# Side-chain preferences of a minibinder against a CaMKII association-domain protein

A loop-borne methionine, flanked by an isoleucine and a threonine, marks the site studied here. It belongs to a calcium/calmodulin-dependent protein kinase II association-domain protein from unclassified *Candidatus* Sulfopaludibacter, the target of a 72-residue minibinder. All structures and outcomes were computed, and none was confirmed by experiment.

Target sequence: MTKIMAACAVAALLSGDLAAADSDAGIAREIVAIERRVMDGWQKGDPGPALETSDREITYFHIMTDRRLDGLPALRALYEPYRGTPLFDRYEMLDPKVQVCGDVAVLTYNFVRRNGTAESRWNATQVYQRKKEGWRVIHSHWSMTRPAA

Starting binder: MLKNLTPKQKMSYPVMKRMLENAEDDEREFLEEVFEEKGRSLAEVFDLEGSDDPEDREIYERFDDIFDKVMA

This is the structural model for those sequences.
């Protein structure tokens, strides 16, 4: 009979099905849920969830700074002045997508935030890594969504 | 040149400074009104894009044109 490769392939497929709860889909749901808790925090004027989810060695890009921010202390300095002031009263995470590779997950989404009638649109890339204490953002990149021509 | 930064402006000061330094005189006067007289942070200005108030949208459009030019 052929061949150890065929038997190994069948076993791998069956094992994959049995691990669905810890699979890419389960991880994606967990990551999106974490991100929603962070956004709910910002909606309440609380940067706490965002800072608690950020890795100590996080790197961060945003148009509000002229270079990459390195480390949680720098990110805290950026976020802490907003404590007590909601960044927005409503938000939408549009079409979130999570790409899982081992202990790393890349979350991307389009983001809409509103304050009364004011609104702005953003592109988000959040790179999560599984740590002993849970999933943590190790890299965050925000840019504005430019209107189509 | 900005005299006093609000807490929300401190971490974005290098961007604000670059904009002010590279802007033409009339643009710089506008930016000083936005940042200093109105005390707006960069985030607050970007939120004006979607405002129902046409004056706010005009402020955003002028700001964004300047931003794209001087930060390119």
């Amino acid at each position: 009979m052929t061949k150890i490769m065929a038997a190994c392939a069948v076993a791998a497929l069956l094992s994959g099905d049995l691990a669905a709860a810890d699979s890419d889909a389960g991880i994606a749901r967990e990551i999106v849920a974490i991100e929603r808790r962070v956004m709910d925090g910002w909606q309440k004027g609380d940067p706490g969830p965002a800072l608690e989810t950020s890795d100590r060695e996080i790197t961060y890009f945003h148009i509000m700074t002229d270079r990459r921010l390195d480390g949680l202390p720098a990110l805290r300095a950026l976020y802490e002045p907003y404590r007590g002031t909601p960044l927005f009263d409503r938000y939408e995470m549009l079409d979130p997508k999570v790409q899982v590779c081992g202990d790393v997950a890349v979350l991307t989404y389009n983001f809409v935030r509103r304050n009364g009638t004011a609104e702005s649109r953003w592109n988000a890339t959040q790179v999560y890594q599984r740590k002993k204490e849970g999933w943590r953002v190790i890299h965050s990149h925000w840019s504005m969504t430019r209107p189509a021509a | 040149m900005l005299k006093n930064l609000t807490p929300k402006q401190k971490m974005s000061y290098p961007v604000m400074k670059r904009m002010l330094e590279n802007a033409e005189d009339d643009e710089r006067e506008f930016l000083e009104e936005v940042f200093e007289e109105k005390g707006r942070s960069l985030a607050e200005v970007f939120d004006l894009e979607g405002s129902d108030d046409p004056e706010d949208r005009e402020i955003y459009e002028r700001f964004d044109d300047i931003f794209d030019k001087v930060m390119a």

In the starting model, binder helix 1 lay against target Thr65, Asp66, Leu78 and Tyr82, and helix 3 met target Ile63, Met64 and Met144. A binder loop ran beside target Glu119, and two aspartates of helix 4 paired with target Arg146. Each variant was built on the running best and compared with it.

## The binder loop and its neighbouring helices

The variant combining S51T and D52N was predicted to bind more tightly than the start and became the running best. Binder Thr51 packed against target Ala118, which serine had only grazed, while Asn52 kept the contact with target Thr117 and added a backbone hydrogen bond. The extra methyl group or the lost charge may have helped, but their effects were not separated.

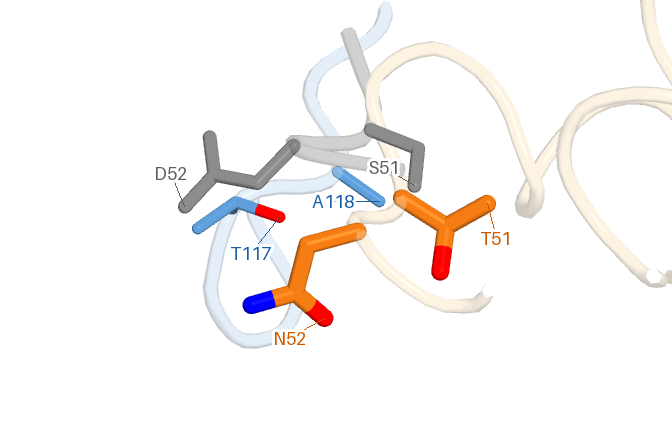
S51T and D52N beside target Thr117 and Ala118, with old side chains in gray, new ones in orange and target residues in blue. Only one of the repeated predictions is pictured each time, with dashes for its possible hydrogen bonds; the text follows the consensus of the predictions, so the two can differ.

M11A with S12E underperformed in silico. Binder Met11 had spanned target Leu69, Ala77 and Leu78, whereas alanine reached only Leu78. At position 12, glutamate exchanged a hydrogen bond to the target Met64 backbone for one to Tyr82, and packed on Met64. Lost hydrophobic coverage was a plausible cause, though either substitution could have contributed.

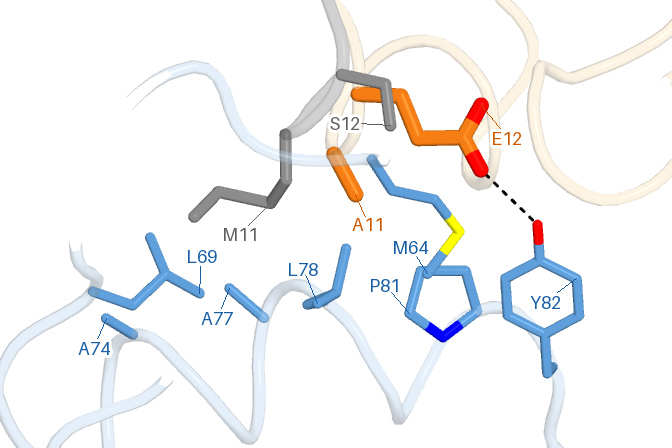
M11A and S12E near target Met64, Leu69, Ala77, Leu78 and Tyr82.

Together, T51S and D64S gave weaker predicted binding. Binder position 51 largely withdrew from target Ala118, and the short, neutral Ser64 could not replace aspartate's salt bridge with target Arg146. Either loss might account for the result.

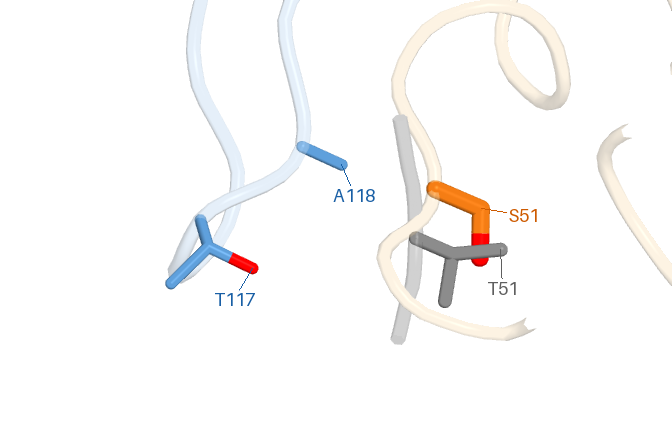
T51S beside target Thr117 and Ala118.

## Helix 3 and the hydrophobic surface around target Trp122

A43L outperformed the running best in silico and was carried forward. Alanine had scarcely reached target Met64 and Tyr82, but leucine packed against both and against Trp122. The longer nonpolar side chain apparently filled vacant space between them.

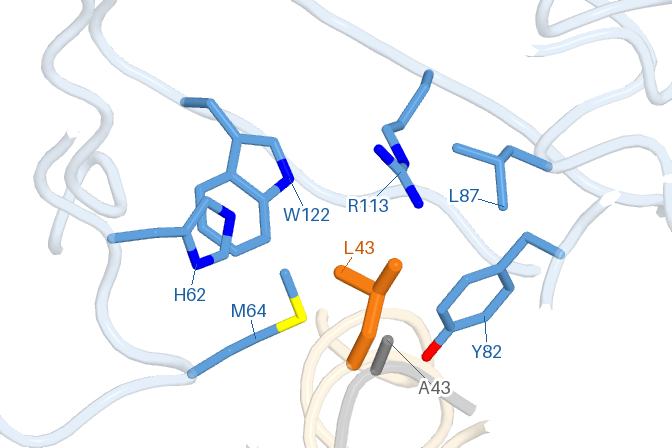
A43L among target Met64, Tyr82 and Trp122.

F46I was predicted to bind far more weakly. Isoleucine touched the same target residues as phenylalanine, namely Ile63, Trp122 and Met144, so the local contacts offered little explanation. The broad ring may have fitted better. Farther away, binder Lys8 lost its packing on target Pro81 and its hydrogen bond to Thr85.

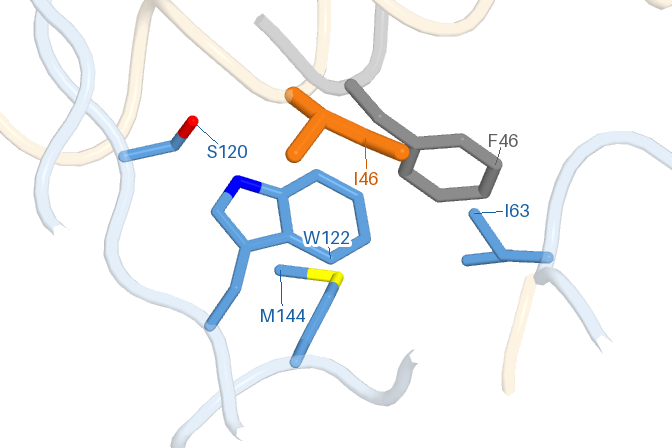
F46I against target Ile63, Trp122 and Met144.

The pairing of L43V and N52K underperformed by a wide margin in silico. Binder Val43 retained target Met64 but lost Tyr82 and Trp122, and Lys52 made no lasting contact where asparagine had rested on target Thr117. This variant alone could not apportion the decline.

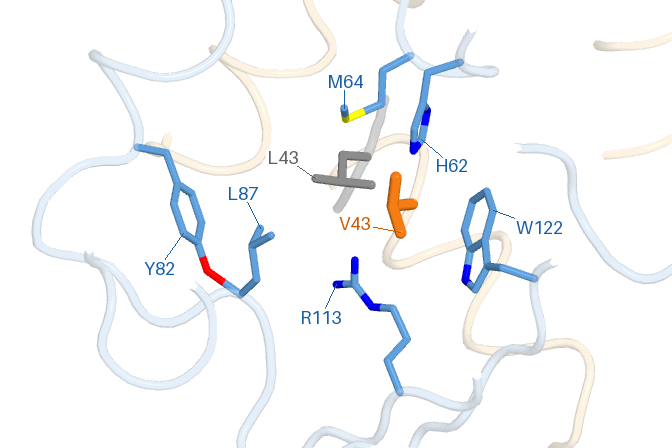
L43V near target Met64, Tyr82 and Trp122.

With F46K, predicted binding was much weaker. Lysine still lay against target Ile63 and Met144 but lost Trp122, and it brought a charge to a nonpolar surface. Taken with the isoleucine result, this suggested a preference for an aromatic ring.

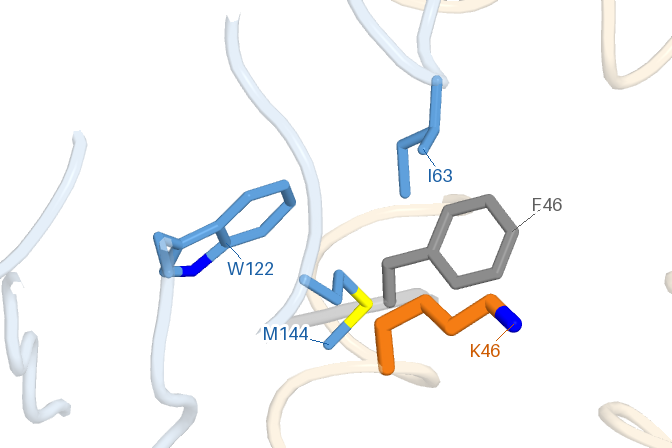
F46K against target Ile63, Trp122 and Met144.

## The target's strands and its Ile63 to Asp66 loop

E49H fell far short of the running best in silico. Binder Glu49 had shared a backbone hydrogen bond with target Glu119 and packed on Ser120 and Met144. Histidine kept only Ser120 and gained Pro147, so its ring may have displaced the binder loop.

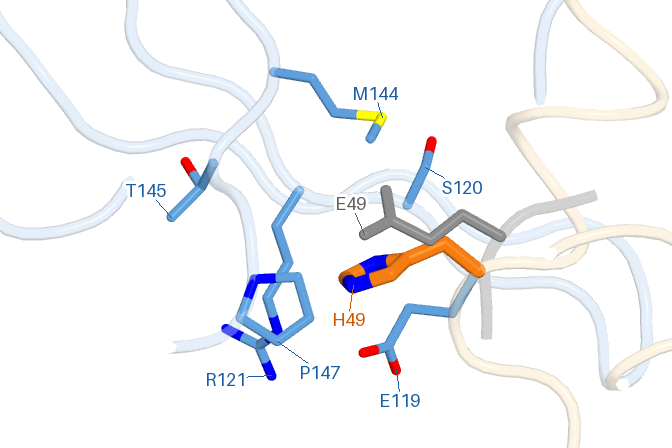
E49H near target Glu119, Ser120, Met144 and Pro147.

For F67M, the prediction was of much weaker binding. Both side chains packed on target Ile63, leaving the contact itself uninformative. Flexible methionine may have supported the interface less well than a rigid ring, and binder Met11 in helix 1 again lost target Leu69, as it had with F46I.

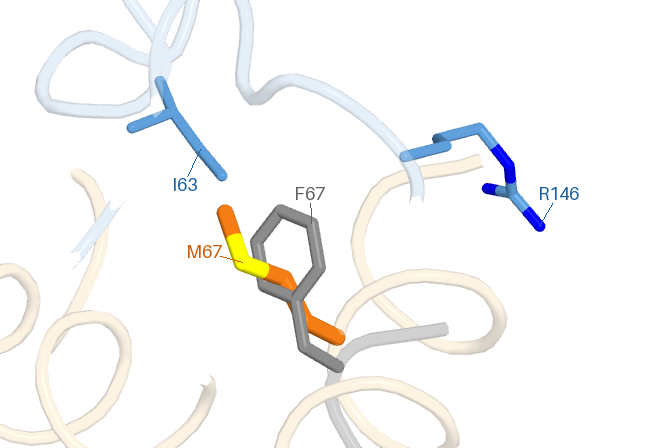
F67M beside target Ile63 and Arg146.

V15A underperformed heavily in silico. Valine had covered target Thr65 and Asp66, whereas alanine packed on Met64 and formed a backbone hydrogen bond with it. The new bond did not compensate, perhaps because valine's bulk had held helix 1 in position.

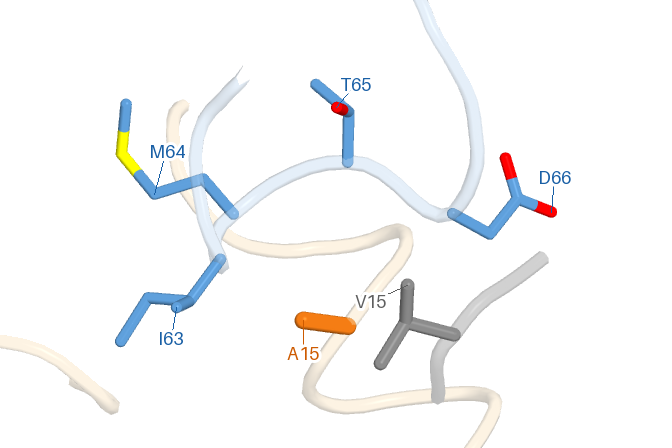
V15A along target Met64, Thr65 and Asp66.

On its own, L43V was predicted to bind far more weakly. Valine again reached target Met64 but neither Tyr82 nor Trp122. Shortening this side chain was therefore enough for a large decline without N52K, whose own effect remained unknown.

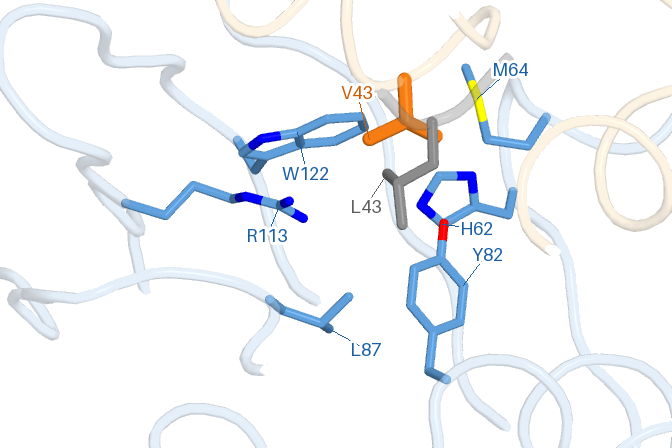
L43V among target Met64, Tyr82 and Trp122.

E49Q underperformed the running best in silico. Glutamine stayed on target Met144 and hydrogen-bonded to the backbone of Arg121 and Thr145, but the packing on Ser120 and this position's backbone bond to Glu119 disappeared. A shifted binder loop may have mattered more than the missing charge.

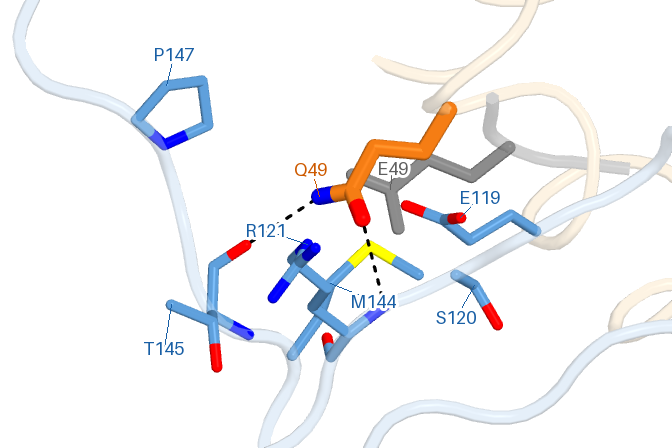
E49Q near target Glu119, Ser120, Arg121, Met144 and Thr145.

L43E led to far weaker predicted binding. The binder could not be placed reliably, so no new contacts could be read. A carboxylate is costly to bury, and it was probably ill suited to the space leucine had occupied between target Met64, Tyr82 and Trp122.

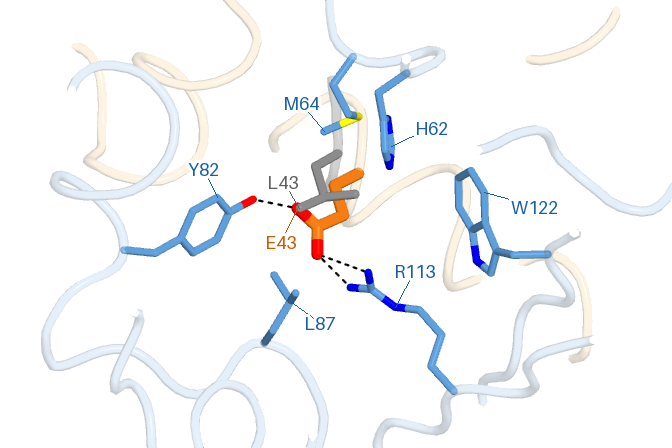
L43E with target Met64, Tyr82 and Trp122.

## Helix 4 and the margins of the interface

Y60V was predicted to bind more weakly. Tyrosine had only brushed target Met144 and Arg146, and valine made no consistent contact. Binder Glu49 also lost its backbone bond to target Glu119, and Thr51 left Ala118, suggesting that the tyrosine supported the binder loop indirectly.

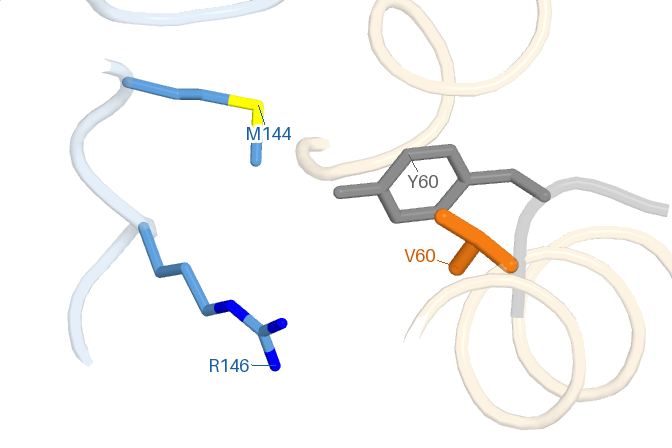
Y60V near target Met144 and Arg146.

F67Y outperformed the running best in silico and replaced it. Tyrosine preserved the ring's packing on target Ile63, with no evident target partner for its hydroxyl. Elsewhere, binder Asp47 gained a backbone hydrogen bond with target Glu119, and Thr51 traded Ala118 packing for a bond to the Thr117 backbone. The benefit may thus have been indirect.

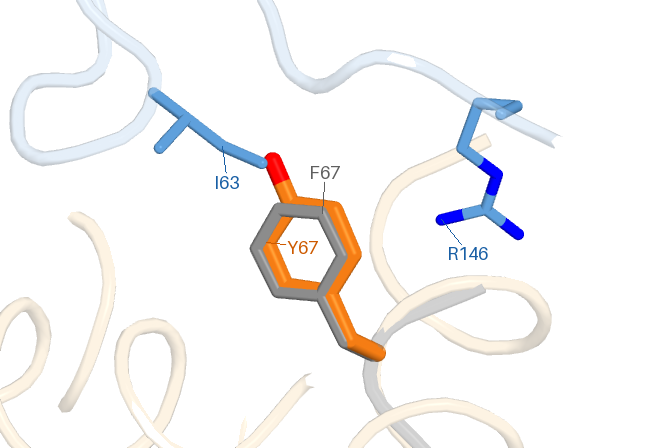
F67Y beside target Ile63 and Arg146.

E49Q, now on the Tyr67 background, left predicted binding essentially unchanged and was not retained. Glutamine gave up a salt bridge with target Arg121 and added a hydrogen bond to the Thr145 backbone, while keeping the Glu119 backbone bond and the packing on Ser120 and Met144. The contrast with the earlier E49Q variant suggested that loop placement counted for more than charge.

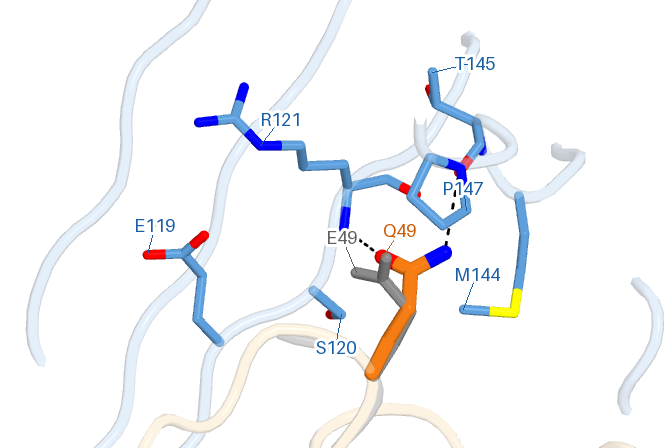
E49Q beside target Glu119, Ser120, Arg121, Met144 and Thr145.

K8E markedly underperformed in silico. Lysine had stretched across target Pro81, Tyr82 and Thr85 and hydrogen-bonded to the threonine, whereas glutamate kept only Tyr82. The shorter, oppositely charged side chain seemed to unseat helix 1, since binder Pro7 and Met11 lost contacts too.

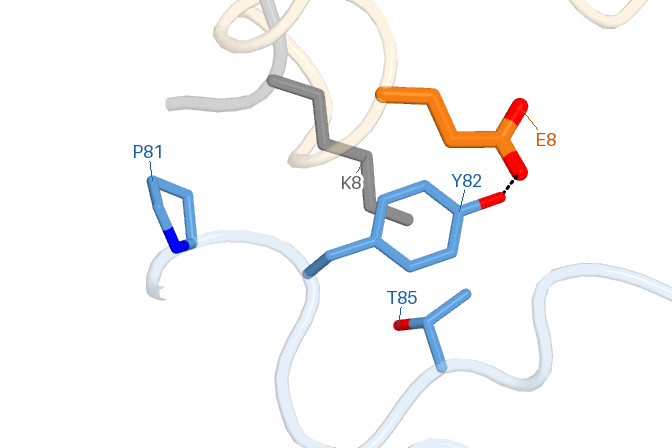
K8E against target Pro81, Tyr82 and Thr85.

Y67W was predicted to bind more tightly and became the running best. Tryptophan still packed on target Ile63, while binder Gly50 and Asn52 gained backbone hydrogen bonds to target Thr117 and Phe46 lost Trp122. These contacts did not clearly explain the gain, but the series at position 67 suggested that larger aromatic rings suited it.

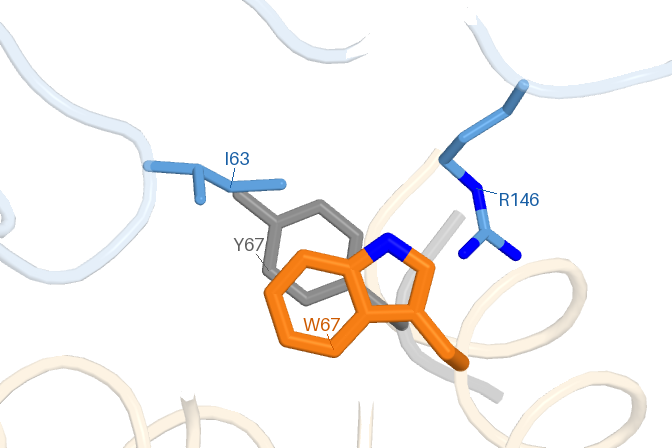
Y67W beside target Ile63 and Arg146.

## The interface as a whole

The best design overall carried A43L, S51T, D52N and F67W. It was predicted to bind far more tightly than the start, with a confidently modelled interface.

Final binder: MLKNLTPKQKMSYPVMKRMLENAEDDEREFLEEVFEEKGRSLLEVFDLEGTNDPEDREIYERFDDIWDKVMA

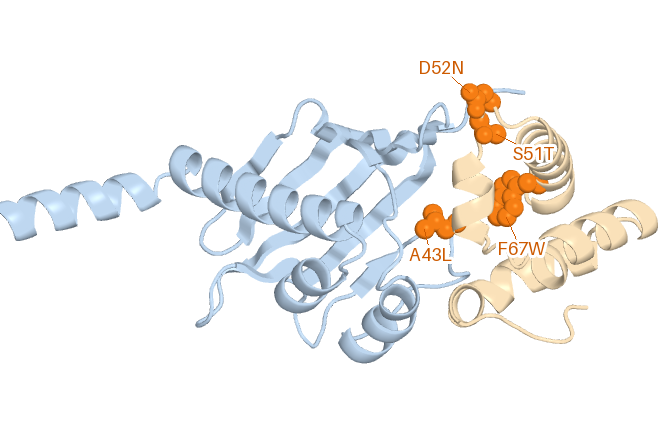
The final complex, with the target in pale blue, the binder in pale orange and side chains that differ from the start as orange spheres.

The predictions favored a hydrophobic centre, with leucine at binder position 43 reaching target Met64, Tyr82 and Trp122, phenylalanine at 46 over target Ile63 and Met144, and a large aromatic at 67 against Ile63. In helix 1 they favored Lys8 along target Pro81 to Thr85 and Val15 on target Thr65 and Asp66. Binder Tyr60 was also worth keeping, despite its sparse contact.

Support for binder Met11, Thr51, Asn52 and the Asp64 salt bridge to target Arg146 came only from paired substitutions. Position 49 appeared to need a side chain that preserved backbone pairing with target Glu119, as glutamate did in both backgrounds and glutamine in one. The predictions argued against charge at binder positions 43 and 46, short side chains at 15 and 43, loss of the ring at 46, 60 or 67, histidine at 49 and glutamate at 8.